Variants of a minibinder against a Streptococcus suis serine protease

The binder covers a broad surface of this Streptococcus suis serine protease, made up of an exposed strand edge, a largely nonpolar patch beside it, a neighbouring helix and the surrounding loops. The binder has 91 residues. It pairs its fourth strand with the exposed edge and lays its own helix alongside.

Target sequence: MKITTPSRKTQTANTANARLGIYRNTYDLVGRQFLMVSNSINLYGRWEYEYGTITEVRYDGLLQTNITGVKGQSGSPVVVDGRIIGVVSNIDSNSKIVITPLTTEMKTQLFDKNGIKNIDIY

Starting binder: MKNIRTIINIEEGKTVEYLLEKDPKTGNAVLNIIQKQYDPKEDIEYVAVFKLSQPGFTEEIAKLLMKKFAEAAQKSLGLSPENVKVIEEEN

Backbone model:
Amino acid sequence: MKITTPSRKTQTANTANARLGIYRNTYDLVGRQFLMVSNSINLYGRWEYEYGTITEVRYDGLLQTNITGVKGQSGSPVVVDGRIIGVVSNIDSNSKIVITPLTTEMKTQLFDKNGIKNIDIY
Amino acid sequence: MKNIRTIINIEEGKTVEYLLEKDPKTGNAVLNIIQKQYDPKEDIEYVAVFKLSQPGFTEEIAKLLMKKFAEAAQKSLGLSPENVKVIEEEN
């Protein structure tokens, strides 16, 4: 279907500032509550926020959650304690969101080897 | 210095953008994670922005992180290359 849109309205519903959330051991995230933008726009034309729990670190290092998601949420930031700890990467066979976390391996490969200033690790 | 925008078409009417820019006050990079959804019925685009920055967050760090985030989203969705665009912009 072709949409004729000579002038679109843009509504910026959410603007948030965040820092990196790199955990030394991602197993410490198990049981933690996270925040993300849901796949719903509320009655006021704003994205709804959604809370979930990290339930497991998978053998491949991804984080399992208890929250049902959809494909359209991939790439969304995941926030724990006001910090972005990763992004939604996929949906598992039970329609649960799976997170790609920021890791200390990434810190080593991206930051330390490039002589970059200390980034806080939790 | 040029801004870099990576645009991922997640599905019809939904995109995620990773916009790298420089904060002129601090010199730190800012990685904007921008979620967009277009509602054709209302002819309106809904936008949510998460701004990632902190002391020591250089352009080099932000580029590498942007690439990792985009790759994670692209791989998990099995997206074809035509759904991912990288645009360099003058700031």

All structures here are computer models, and the effects on binding are predicted from them rather than measured. Each round makes one mutation in the parent, meaning the best design so far, and only an improvement is carried forward.

Is I44V expected to enhance or reduce affinity? It is expected to do neither. On the binder's fourth strand, Ile44 rests against target Lys9, while the shorter valine meets target Thr10. One contact appears to stand in for the other.

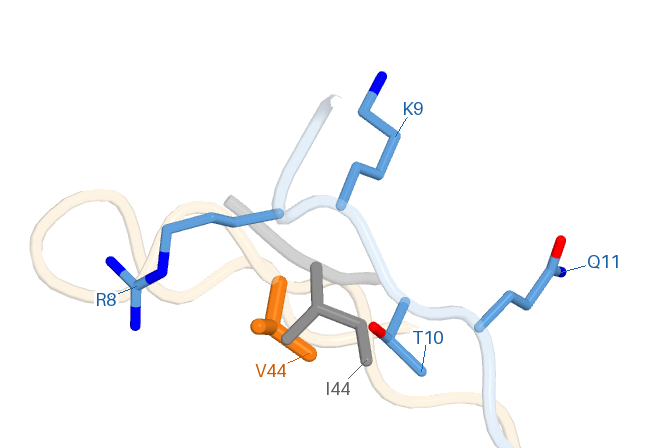
I44V, with the old side chain in gray, the new one in orange and target Arg8, Lys9, Thr10 and Gln11 in blue. Dashes in these pictures mark polar contacts in a single prediction; the discussion ignores those that don't recur across predictions.

Does V49I compromise binding relative to the parent? No, it is predicted to match it. Both residues hydrogen-bond from the fourth strand to target Asn14 and Ala16, backbone to backbone, and both have the beta-branched shape that suits a strand.

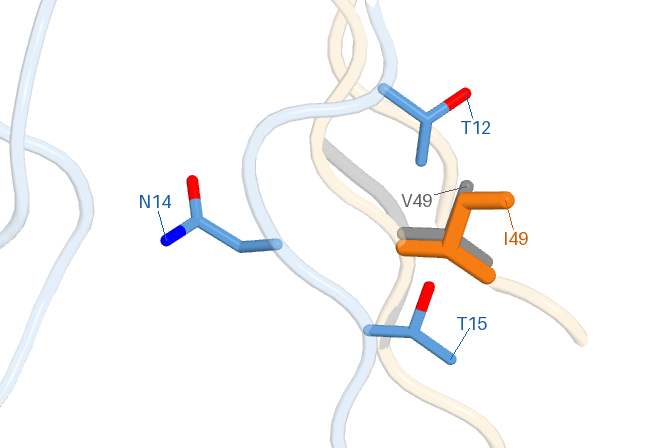
V49I beside target Thr12, Asn14 and Thr15.

Does Y18H favour or disfavour binding? In the model, it does neither. Tyr18, on the binder's second strand, hydrogen-bonds to the backbone of target Gly75. The shorter histidine finds no lasting partner, and binder Val16 also loses touch with that glycine, so these contacts seem dispensable.

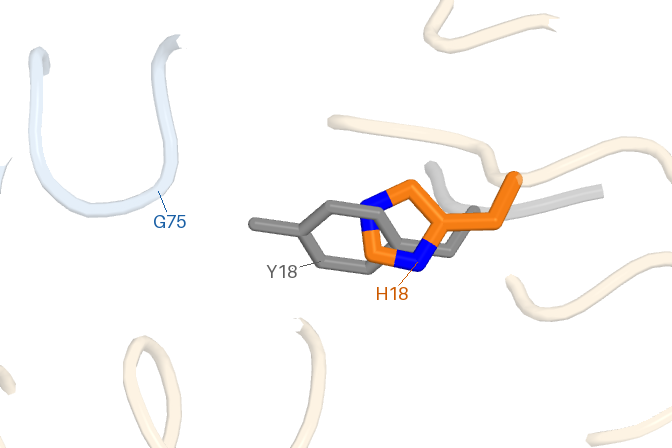
Y18H near target Gly75.

What is the predicted effect of K68Q on binding? Neutral. Lys68 of the binder's helix lies against target Met106. Glutamine keeps that contact and adds target Leu110, while binder Val16 leaves target Gly75. The positive charge appears unnecessary.

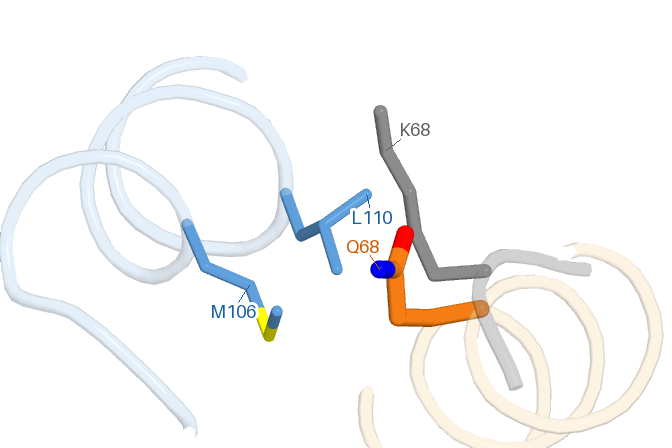
K68Q with target Met106 and Leu110.

Is computed binding better after E45L, or not? It is no better, just unchanged. This fourth-strand position bonds to the backbone of target Lys9 and Gln11 through its main chain, which leucine supplies as well as glutamate. Binder Val16 again parts from target Gly75.

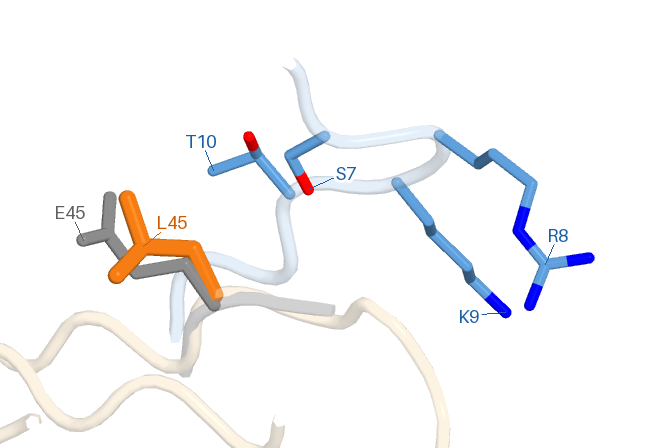
E45L alongside target Ser7, Arg8, Lys9 and Thr10.

Is F50V expected to raise or lower affinity? It is expected to raise it greatly, and this variant becomes the parent. Phe50 points from the binder's fourth strand at target Ala16, Val37, Pro77 and Val79. Valine keeps target Val37 and Pro77, gives up the others and gains Ile84.

Nearby, binder Gln35 now touches target Asn39, binder Lys36 makes a backbone hydrogen bond to it, and binder Val49 meets target Thr15. Binder Ile10, Lys14 and Val16 lose their respective interactions with target Gly72, Asn39 and Gly75. The ring may be too bulky for this nonpolar patch, whereas a compact, strand-favouring valine could let the sheet settle.

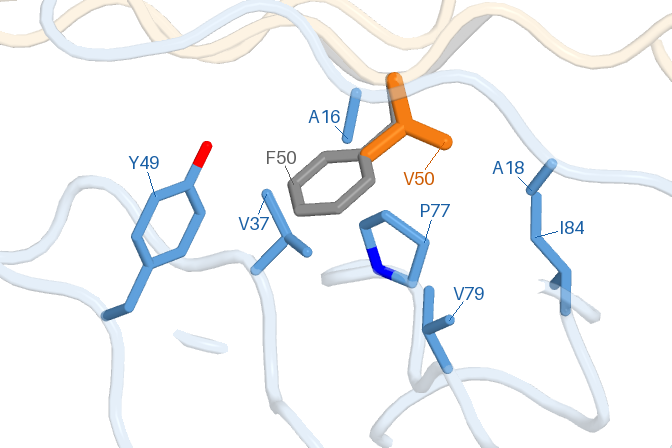
F50V among target Ala16, Val37, Pro77, Val79 and Ile84.

Does A72I compromise binding relative to the parent? No, it is a predicted improvement, and it is kept. In the parent's helix, Ala72 has no consistent contact with the target. Isoleucine reaches target Val87 and Thr100, and covering their nonpolar groups probably outweighs the loss of the hydrogen bond from binder Lys36 to target Asn39.

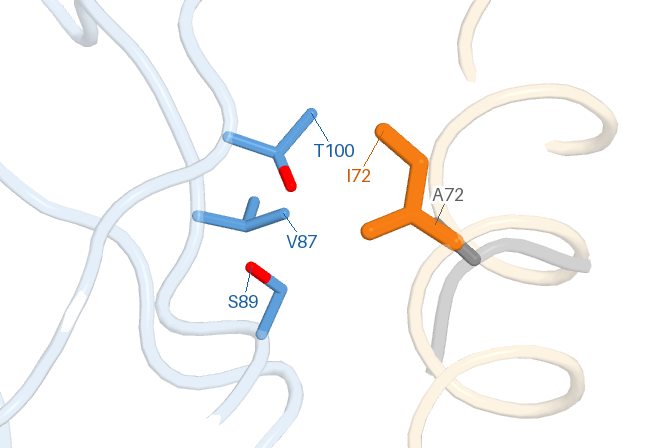
A72I with target Val87, Ser89 and Thr100.

Does K14Q favour or disfavour binding? It is predicted to do neither. In this parent, Lys14 on the second strand only grazes target Asn39, Ser40 and Gly72. Glutamine brushes the glycine alone, but there seems to be little to lose.

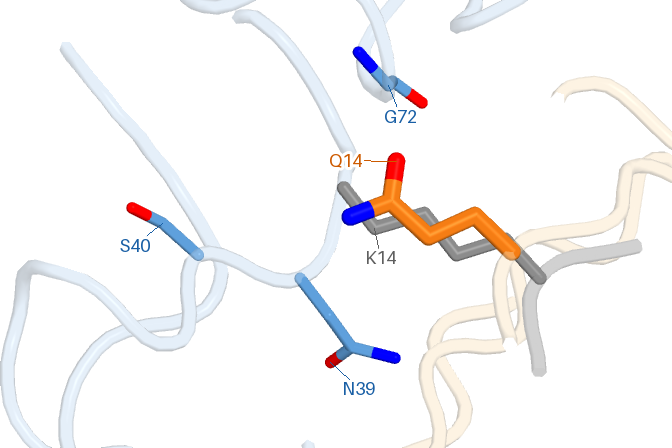
K14Q near target Asn39, Ser40 and Gly72.

What is the computed effect of V49I on the present parent? Neutral, as before. Isoleucine retains the contact with target Thr15 and the backbone bond to target Ala16. The bond to target Asn14 drops out, as does the contact between binder Tyr46 and target Trp47, with no evident net cost.

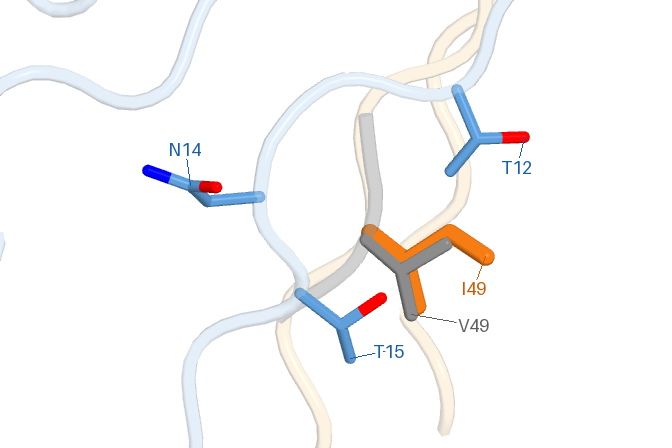
V49I shown with target Thr12, Asn14 and Thr15.

Is binding better after Q37A, or not? It is modelled as unchanged. Gln37, on the binder's third strand, hydrogen-bonds to the backbone of target Ser40 and leans on target Ile41. Alanine touches target Asn39 instead, which suggests that this loop does not need a long polar partner.

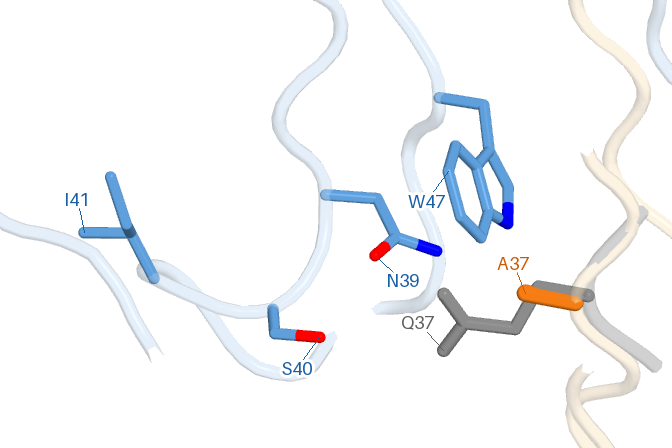
Q37A beside target Asn39, Ser40, Ile41 and Trp47.

Is A48S expected to enhance or reduce affinity? Neither is expected. Ala48, on the binder's fourth strand, sits against target Trp47. The more polar serine only skims that ring and nearby residues, but binder Gln37 picks up a contact with the tryptophan, perhaps compensating.

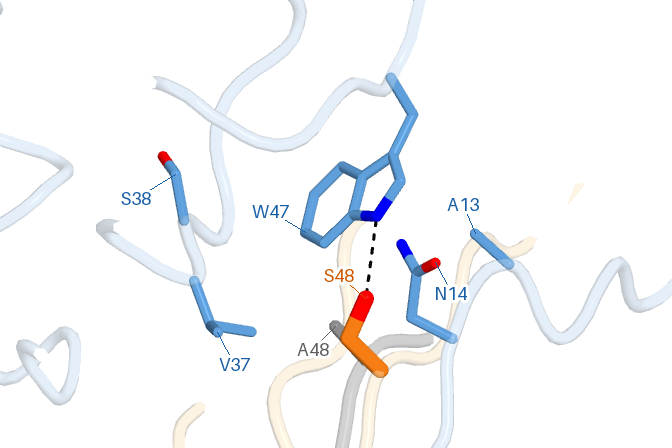
A48S among target Ala13, Asn14, Val37, Ser38 and Trp47.

Does S53V compromise binding relative to the parent? Yes, predicted binding is worse, so serine stays. This residue lies in the loop after the binder's fourth strand, and its backbone bond to target Ala18 survives, so the contacts do not explain the loss. A branched, nonpolar side chain may be awkward where the chain turns.

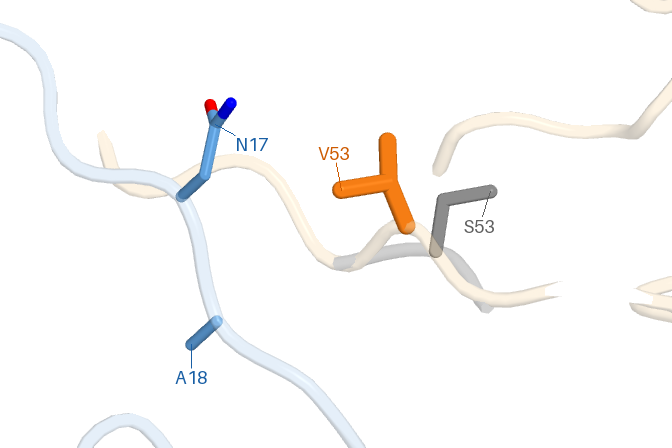
S53V next to target Asn17 and Ala18.

Does P55G favour or disfavour binding? Neither, according to the prediction. Pro55, in the same binder loop, has only a glancing contact with target Arg19. Glycine loses it, and binder Gln54 also stops resting on that arginine. Neither those contacts nor proline's rigidity seems essential.

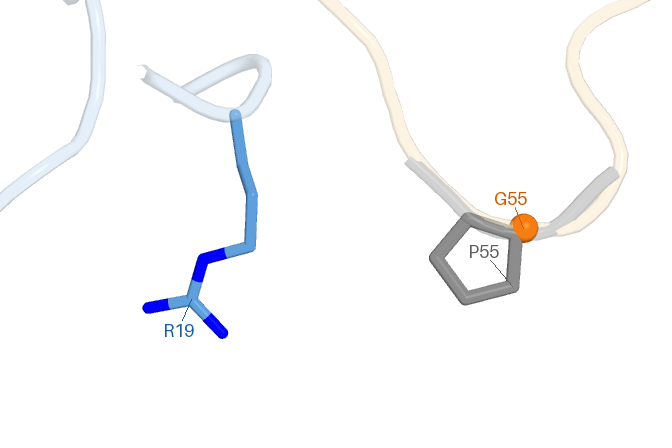
P55G near target Arg19.

What is the modelled effect of E42N on binding? Neutral. Neither residue engages the target steadily from this binder loop, which is probably why removing the charge makes little difference.

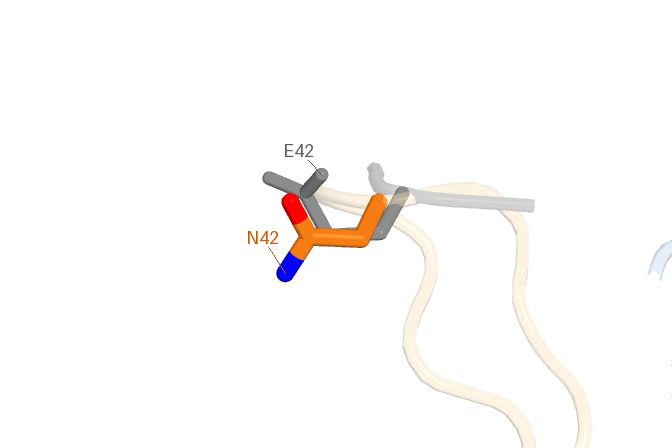
E42N, with no target residue close enough to be drawn.

Is predicted binding better after A73V, or not? Better, yes, and the mutation joins the parent. Alanine and valine both just brush target Gly75 from the binder's helix, so the contacts leave the gain unexplained. The larger side chain might improve packing within the binder and steady the helix.

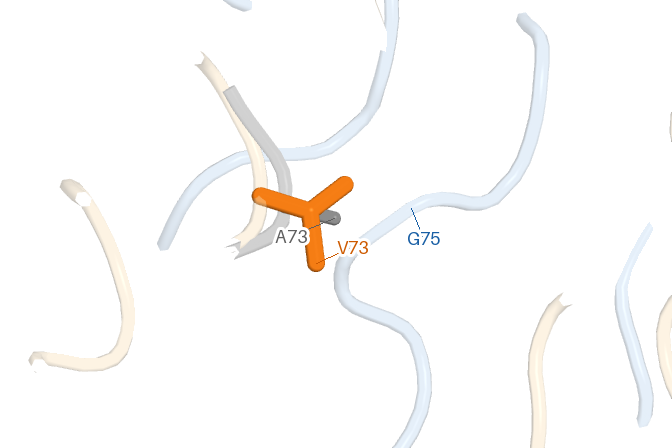
A73V beside target Gly75.

Is E11H expected to strengthen or weaken binding? It is expected to do neither. Either residue on the binder's first strand makes only faint contact with target Gly72. Elsewhere, binder Tyr46 gains a backbone hydrogen bond to target Asn39 and binder Lys14 slips off target Gly72, changes that may cancel.

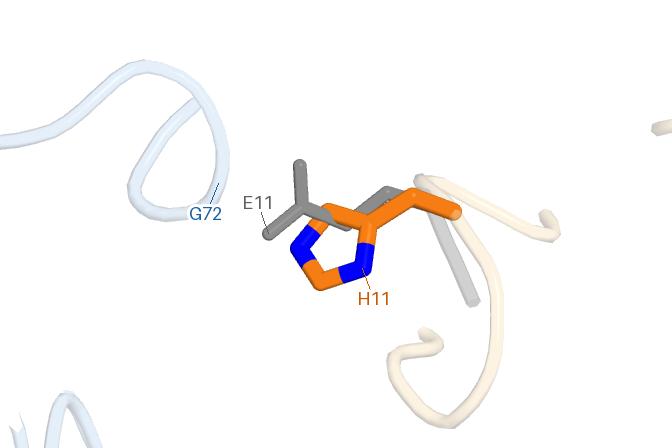
E11H near target Gly72.

Does Q37E compromise binding relative to the parent? No, the two are computed to be about equal. Glutamine at this third-strand position rests on target Asn39, while glutamate turns to target Trp47. Together with Q37A, this suggests a position tolerant of changes in both size and charge.

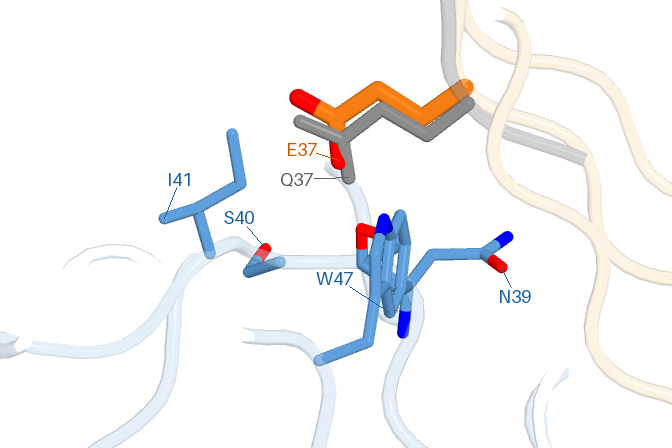
Q37E with target Asn39, Ser40, Ile41 and Trp47.

Does L64Y favour or disfavour binding? It is predicted to disfavour it strongly, so leucine stays. Leu64 of the binder's helix nestles against target Phe111, whereas tyrosine lies against target Met106, Gln109 and Leu110. Binder Ile61 also trades target Phe111 for Leu110, binder Glu60 leaves target Ile116, and binder Gly56 loses its backbone hydrogen bond to target Asn118. The larger, polar-tipped ring probably shifts the helix out of its seat, and a new backbone bond between binder Asp43 and target Lys9 does not make up the difference.

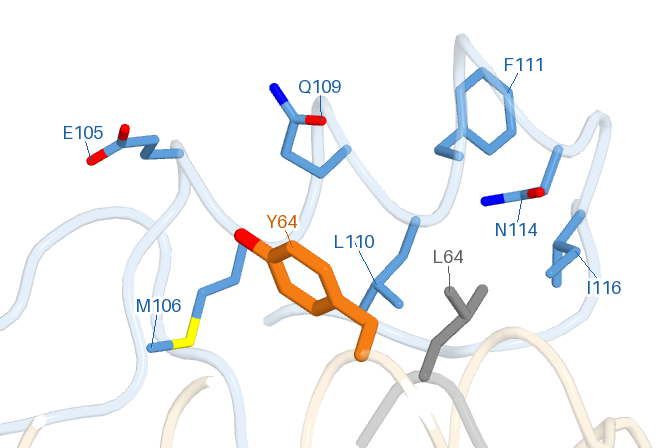
L64Y among target Met106, Gln109, Leu110, Phe111 and Ile116.

The best design of the series carries F50V, A72I and A73V. It is predicted to bind far better than the starting binder, and its interface is modelled with confidence.

Final binder: MKNIRTIINIEEGKTVEYLLEKDPKTGNAVLNIIQKQYDPKEDIEYVAVVKLSQPGFTEEIAKLLMKKFAEIVQKSLGLSPENVKVIEEEN

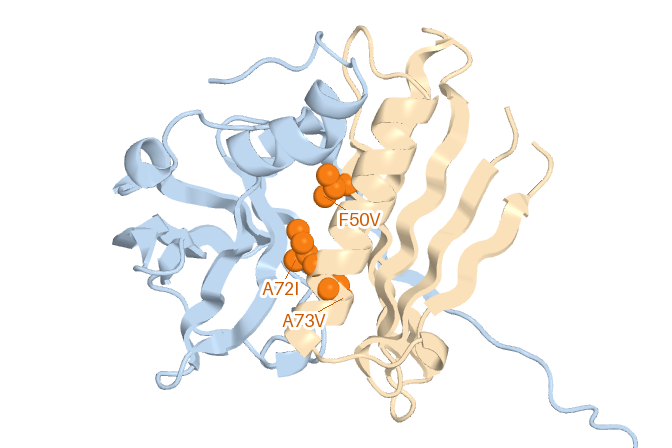
The final complex, with the target in pale blue, the binder in pale orange and the side chains that differ from the start as orange spheres.

Against this target, the predictions favour a binder whose backbone at Val49, Lys51 and Ser53 pairs with target Asn14, Ala16 and Ala18, supported by nonpolar side chains of well-matched size. Binder position 50 does best with a compact valine facing target Val37, Pro77 and Ile84. On the binder's helix, the preferences are isoleucine at 72 to reach target Val87 and Thr100, valine over alanine at 73, and leucine at 64, which joins binder Ile61 and Leu65 around target Phe111.

The predictions argue against phenylalanine at binder position 50, tyrosine at 64 and valine in place of the loop serine at 53. The mutations tried at binder positions 11, 14, 18, 37, 42, 44, 45, 48, 49, 55 and 68 make little computed difference, so the fit of the central nonpolar side chains appears to matter more than charge or hydrogen bonds around the rim.